Substitutions in a nanobody against a deacetylase

The target was 1D-myo-inositol 2-acetamido-2-deoxy-alpha-D-glucopyranoside deacetylase.

Target sequence: MNKKKVLVIVAHPDDETIWMGGTLFRNKNKWDTTIISLCRKDDSDRAPKFFKVCQEYNAKGFMSNLEDEELSPVELSQVIARIKKFAGKEYDYIFTHGKNGEYGHKRHIDTHNAVKKMLEDKSLKSKNVLFFAYTQVNAPKTDTGFDCYVDTNADKFISLNKIESLRKKEMIKMIYGFQNNGFEERNSRDKEAFNLS

Starting nanobody, numbered sequentially rather than by an antibody scheme: QVQLVETGGGLVQPGGSLRLSCAASGFNIGSYPMGWARQVPGKGLEWVSYITRKGKGLYQDSVKGRFTISRDNAKSTVYLQMNSLKPEDTAVYYCATGFGPIPGRVFGSSWGQGTQVTVSS

Here is the predicted structure of the unmutated complex.
Amino acid sequence: MNKKKVLVIVAHPDDETIWMGGTLFRNKNKWDTTIISLCRKDDSDRAPKFFKVCQEYNAKGFMSNLEDEELSPVELSQVIARIKKFAGKEYDYIFTHGKNGEYGHKRHIDTHNAVKKMLEDKSLKSKNVLFFAYTQVNAPKTDTGFDCYVDTNADKFISLNKIESLRKKEMIKMIYGFQNNGFEERNSRDKEAFNLS
Amino acid sequence: QVQLVETGGGLVQPGGSLRLSCAASGFNIGSYPMGWARQVPGKGLEWVSYITRKGKGLYQDSVKGRFTISRDNAKSTVYLQMNSLKPEDTAVYYCATGFGPIPGRVFGSSWGQGTQVTVSS
């Protein structure tokens, strides 16, 4: 058994693809991957699509129902408990949201903080820890102003080849069903970036 | 192709009412929080109200009690009922899908082109 043991912890079904879908596709036959989406288990449209996307990555998918409607504050211990339900204790790689939550989404930041706490108290261990490394660009027009670009100061960059880029967009458009030129497609870049912990 | 088209704006006297409609096409609005933001002259874009996937409305403090958001998923339409309008409510109102406030700003996956609301005596 020579596959790397990998954990991906994201707030929403789509984040695994928007921020690292090319990396997941590139490694789908080399990694033993578990993907946890903390929100949207009760979303009867999005949840089945998440599991289908996990199948395309040869990954085991798990979902929880972390609060995602009102965006009320949540206790860090409750976020940790949801992760512990599905995660093992030790991995070769862990991927999760950056400290900035990419565009400031509260559940992205909550996820980052929970994983960071678990690493600090050693309830979760990994040889390598990678945080998504993206920054916002504020657009002044009818664009959302929330488009994210790779952080040029990131520790690690992955340039996607044509096949990887196509597969990433296919997950977004054909499986998740997001529309052309929506936020999810525009932010599914041909380059992926990570900060090492 | 995602489209959001706002209607129902216009000129109204203080204390009056307007009902904004947002007709959506090209996607299933039932899978998304939907919302309204406004552009007040000389200010940035600010959130007004959004409605969760489960139908709960949330409101900016300045409009709470006066505005009501609702959705009709079968008609792919979101509504904003605006009562007791004040001159400070004068703005271009935008509908958005995937809507949510974030620190200092508002987020939406896709936006309409807006409808003008003018409250003036």

All structures and binding outcomes here were predicted by computer, not measured.

The first trial was F27->M in the binder's CDR1, where the phenylalanine only grazed target Q179. Predicted binding was essentially unchanged, and F27 stayed. The methionine found no lasting contact, suggesting that the ring's light touch had contributed little.

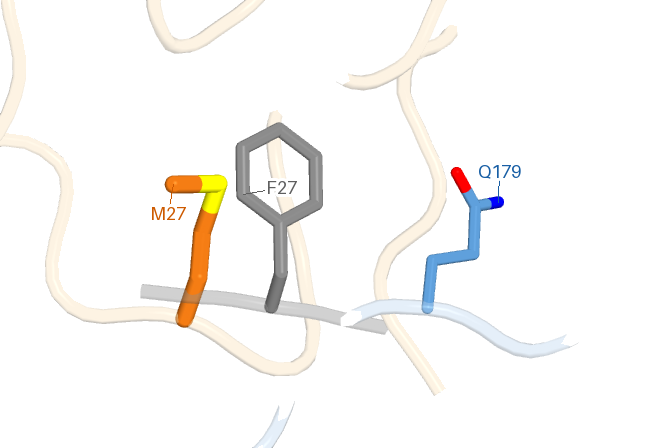
F27->M near target Q179, with the old side chain in gray, the new one in orange and the target in blue. Here and below, any dashes link polar atoms that lie close in one sampled model; only those that persist from model to model count as bonds in the text.

In CDR2, L58->F replaced a leucine that rested against target E70. The variant was predicted to bind more weakly than the parent sequence and was dropped. It could not be placed reliably on the target, so no contacts explain the result.

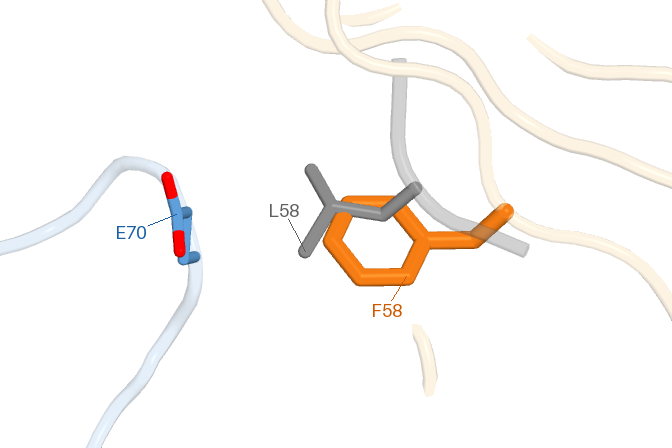
L58->F beside target E70.

Next came P33->T, at a CDR1 proline with no consistent target contact. This design was predicted to bind much more tightly and became the parent sequence. T33 hydrogen-bonded to target E69, while the binder's framework residues L45 and Y94 settled against target T144 and its P103 met target G104. Threonine can donate a hydrogen bond to a carboxylate, which proline cannot, and that link may have helped seat the whole nanobody.

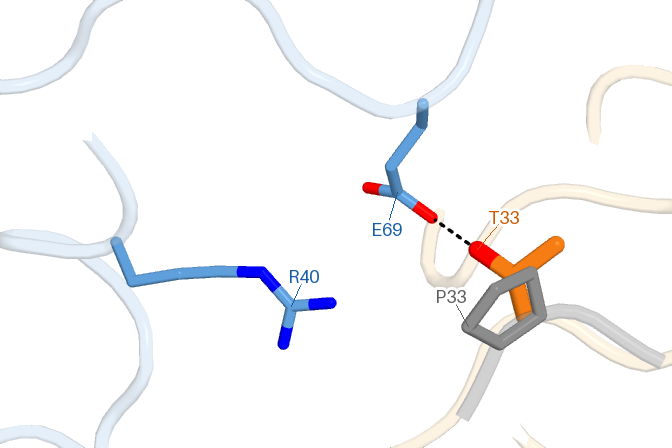
P33->T with target R40 and E69.

Nearby, S31->H changed a serine that lay against target D45. Predicted binding tightened, and H31 was carried forward with T33. The histidine both packed against D45 and hydrogen-bonded to it, and binder W111 gained a hydrogen bond to the backbone of target T144. The longer side chain probably brought a donor within reach of the aspartate.

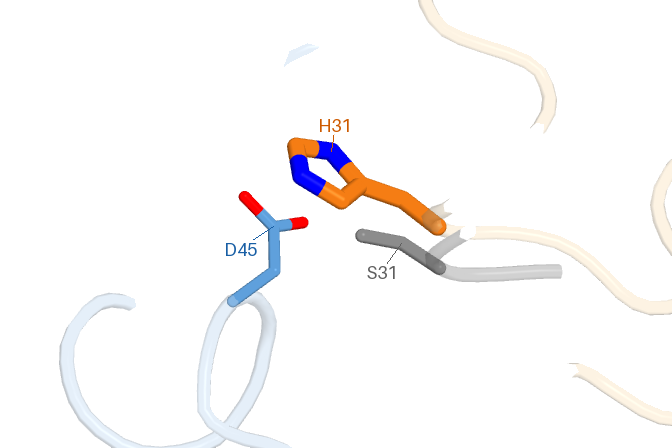
S31->H beside target D45.

The substitution R53->S altered a CDR2 arginine that formed salt bridges with target D42, D43 and E69, while lying close to the like-charged target R40. The result was weaker predicted binding, so R53 remained. Serine hydrogen-bonded to E69 through both backbone and side chain, and binder S110 gained a bond to target Q179, but the salt bridges and the bond from H31 to target D45 disappeared. A neutral hydroxyl apparently could not replace a positive charge among three acids.

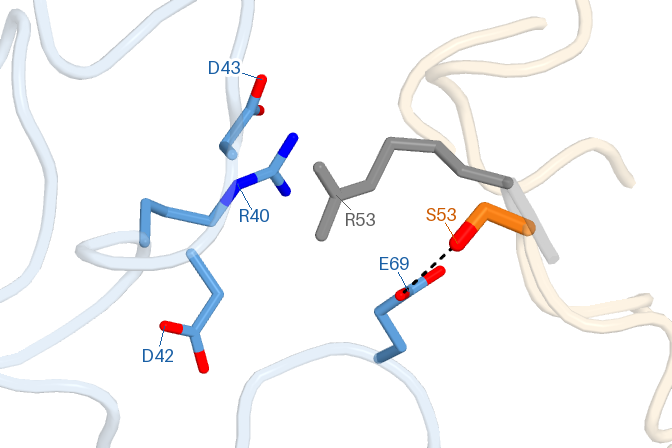
R53->S among target R40, D42, D43 and E69.

In CDR3, P103->A exchanged a proline that sat against target G104. The alanine version was predicted to bind more weakly and was set aside. It still touched G104, and binder I102 reached target H105, but H31 and W111 lost their hydrogen bonds to the target. Proline restricts the backbone, so its value here may lie in shaping the loop.

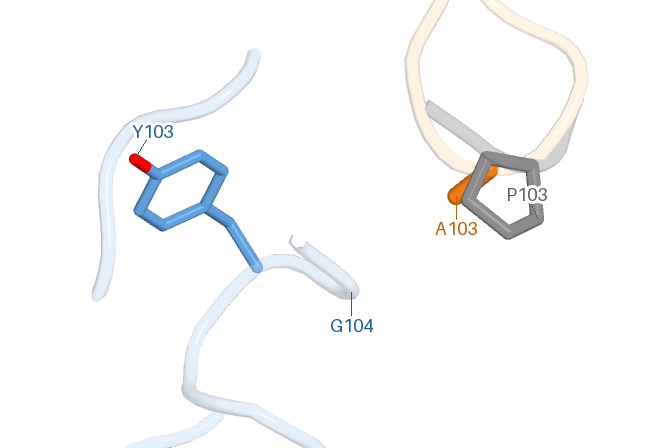
P103->A with target Y103 and G104.

One position earlier, I102->M replaced an isoleucine nestled against target Y103, G104 and F146. Modelled binding weakened, and the substitution was not kept. Methionine touched Y103 and H105 but left G104 and F146, while binder P103 came off G104 and W111 lost its hydrogen bond. A long, flexible chain may fit this patch less well than a compact, branched one.

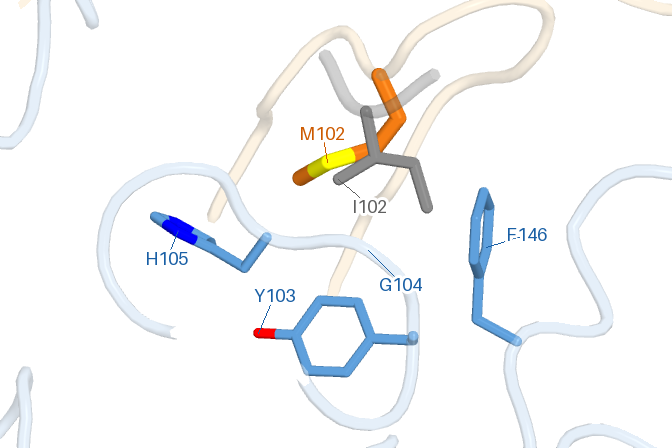
I102->M with target Y103, G104, H105 and F146.

The next trial, S110->H, involved a CDR3 serine that brushed target Q179 and G182. The design was predicted to bind more weakly than the parent sequence, which stood. Histidine did hydrogen-bond to the backbone of target N180 and G182 and packed against N181 and G182. However, binder I102 lost target Y103 and F146, and P103 lost target G104, so the local gains seem to have cost more useful packing elsewhere in the loop.

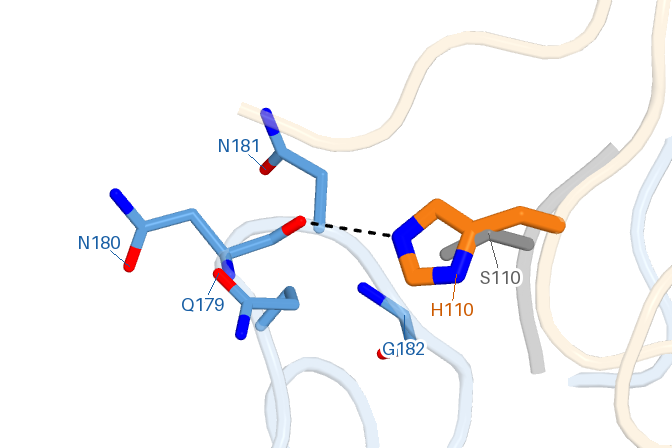
S110->H beside target Q179, N180, N181 and G182.

Its neighbour was tested with S109->N. This serine hydrogen-bonded to target E184 and made a backbone-to-backbone bond with target F183. Predicted binding fell sharply, and S109 was retained. Asparagine kept a bond to E184, but its backbone bonded to target Q179 instead and the nanobody shifted. Binder F107 lost target Y103 and F146 while picking up T144, and H31 lost its bond to target D45. The larger side chain probably could not be accommodated in the original arrangement.

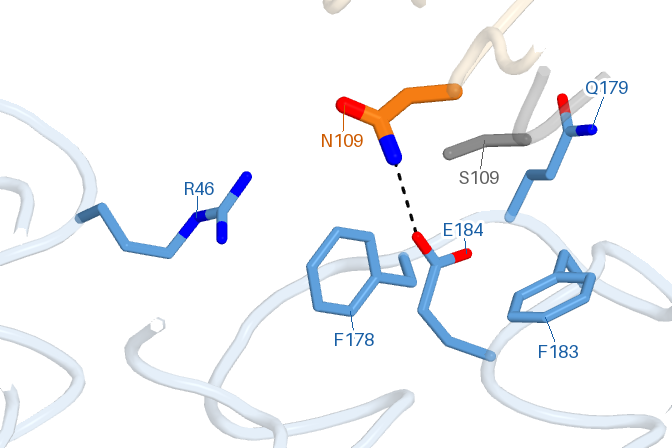
S109->N with target Q179, F183 and E184.

Back in CDR2, Y50->R replaced a tyrosine that hydrogen-bonded to the backbone of target E69 and E70. The two versions were predicted to bind about equally well, and Y50 stayed. Arginine bonded to the same stretch of backbone, suggesting that a donor with enough reach suffices and that charge adds little here.

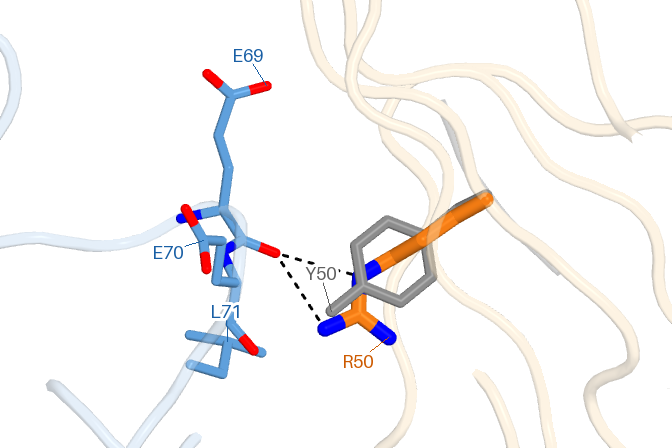
Y50->R with target E69, E70 and L71.

With R53->V, the trials returned to the arginine bridging target D42, D43 and E69. This variant was predicted to bind far more weakly and was discarded. Valine only skimmed E69, T33 and W111 lost their hydrogen bonds, and binder F107 came away from target F146. Serine had at least preserved hydrogen bonding to E69, which may explain why a side chain with neither charge nor a donor cost more.

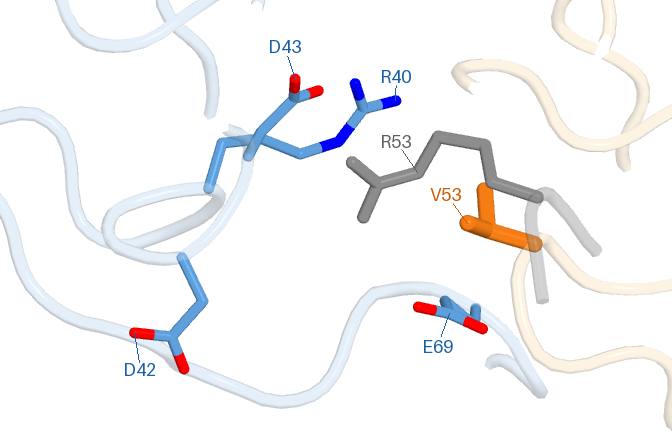
R53->V among target R40, D42, D43 and E69.

Then I102->V shortened the isoleucine that contacted target Y103, G104 and F146. There was no appreciable change in predicted binding, and the parent sequence kept I102. Valine touched only Y103, while the binder's Q39 and L45 gained hydrogen bonds to the backbone of target T142 and K141, respectively. Those may have offset the lost packing. Valine also shares isoleucine's branching near the backbone, which methionine lacks.

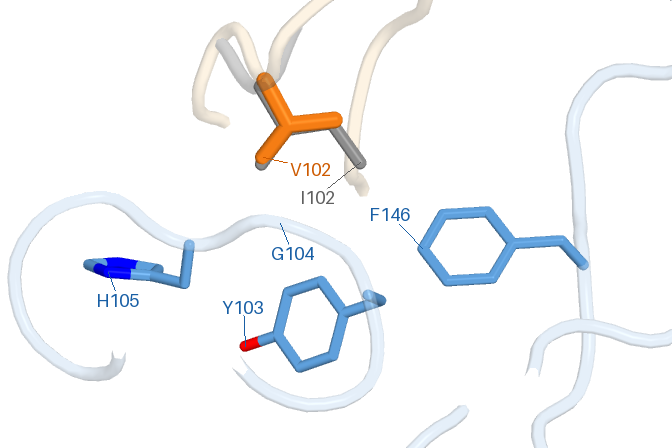
I102->V with target Y103, G104, H105 and F146.

The substitution G100->A added a methyl group at a CDR3 glycine that had no persistent target contact. The design was predicted to bind more tightly, and A100 joined T33 and H31 in the parent sequence. Alanine made only glancing contact with target L71 and H105, hardly enough to explain the gain. It may have steadied the loop by limiting backbone freedom.

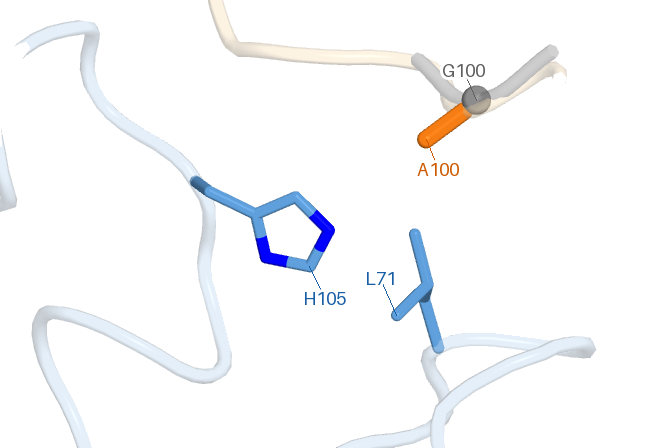
G100->A near target L71 and H105.

In the next trial, L58->G removed the CDR2 side chain lying against target E70. Predicted binding was weaker, so the leucine stayed. Glycine made no stable contact, binder Y50 lost its bond to the E70 backbone, and L45 and Y94 left target T144. Together with the phenylalanine result, this suggests that a medium-sized aliphatic side chain suits the position.

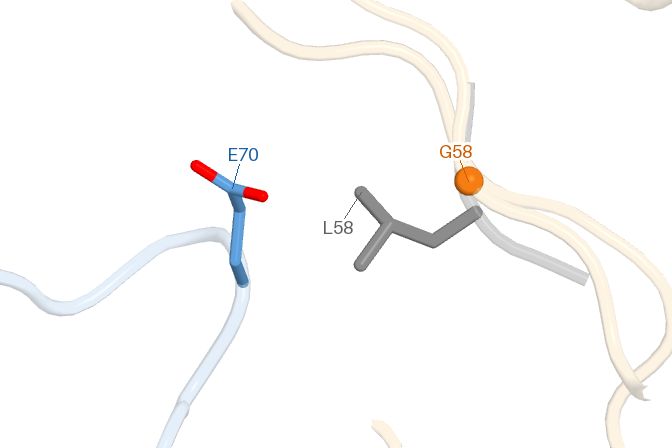
L58->G beside target E70.

S109->R put a positive charge in place of the serine bonded to target F183 and E184. The variant was predicted to bind more weakly and was not carried forward. Arginine formed a salt bridge with E184 and leaned on target F178, but it also approached the positive target R46. The F183 backbone bond was lost, as were H31's hydrogen bond and the packing of L45 and Y94 on target T144. Repulsion may have contributed, though size is the likelier common thread with asparagine.

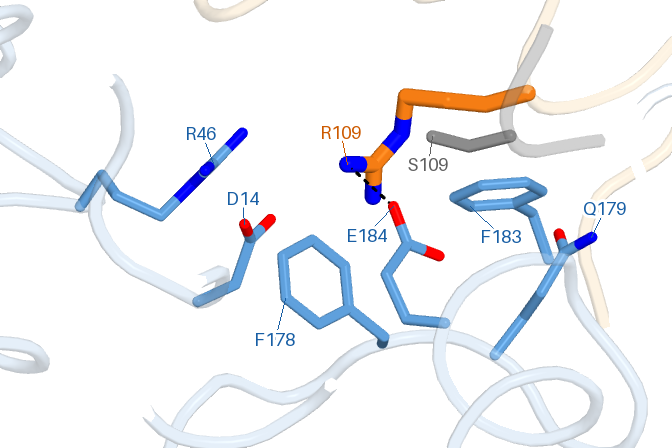
S109->R with target R46, F178, F183 and E184.

In CDR1, H31->Y swapped out the histidine that packed against target D45 and hydrogen-bonded to it. Much weaker binding was predicted, and H31 remained. Tyrosine kept the packing without the hydrogen bond, as serine had, and binder L45 and Y94 lost target T144. Its hydroxyl probably sat too far out to meet the carboxylate.

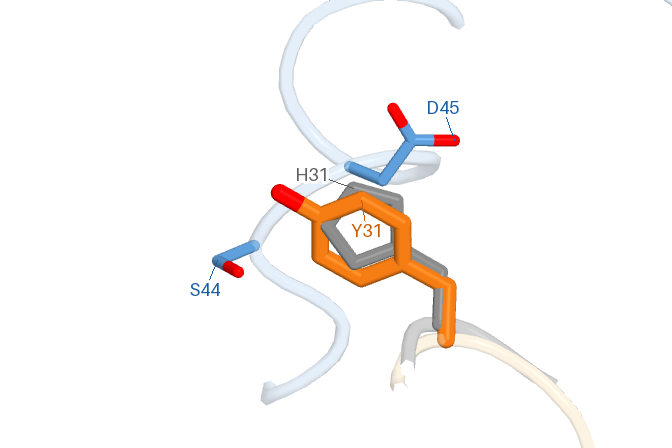
H31->Y beside target S44 and D45.

The substitution I29->F enlarged a CDR1 residue with no regular target contact. This design was predicted to bind far more weakly, leaving the parent sequence in place. Phenylalanine did not engage the target either, but its neighbours changed partners. Binder H31 moved its hydrogen bond from target D45 to D43, binder N28 bonded to D45, and L45 and Y94 lost target T144. Position 29 often points into the nanobody core, so the larger ring may have reshaped CDR1 from beneath.

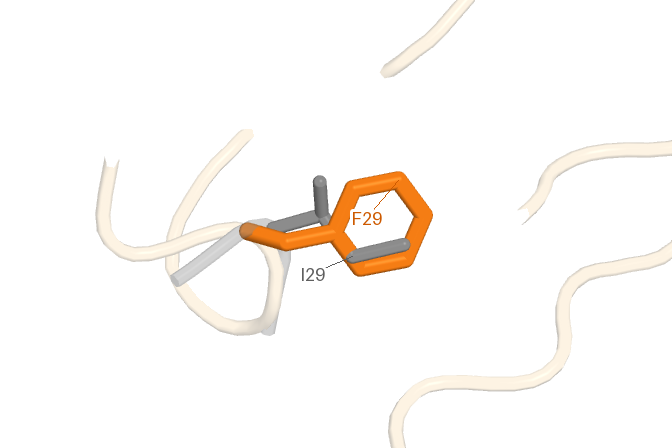
I29->F, with no target residue close enough to be drawn.

The best design combined P33->T, S31->H and G100->A. It was predicted to bind much more tightly than the starting nanobody, and its interface was modelled with confidence.

Final sequence: QVQLVETGGGLVQPGGSLRLSCAASGFNIGHYTMGWARQVPGKGLEWVSYITRKGKGLYQDSVKGRFTISRDNAKSTVYLQMNSLKPEDTAVYYCATGFAPIPGRVFGSSWGQGTQVTVSS

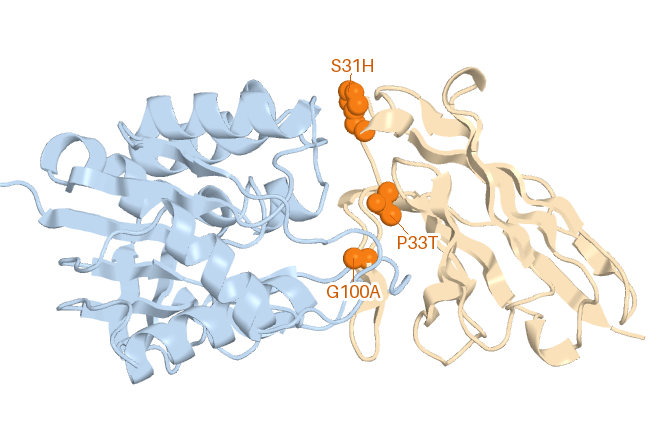
The final complex, with the target in pale blue, the binder in pale orange and the side chains of H31, T33 and A100 as orange spheres.

Along this target's acidic stretches, the predictions favor well-placed donors and a positive charge: histidine at binder position 31 for D45, threonine at 33 for E69, and arginine at 53 for D42, D43 and E69. Around target E70, they favor leucine at 58 and accept tyrosine or arginine at 50. In CDR3, they prefer alanine at 100, a branched isoleucine or valine at 102 against target Y103, proline at 103, and a small serine at 109 beside target F183 and E184. Binder F107 on the target's aromatic residues, K56 at target E70, and L45, Y94 and W111 around target T144 also form part of the modelled interface, though none was substituted.

The predictions argue against removing the charge at 53 or the side chain at 58, against methionine at 102, and against the bulkier residues tried at 29, 31, 58, 109 and 110. Several of these made new contacts while disturbing existing ones, so a substitution is best judged across the whole interface.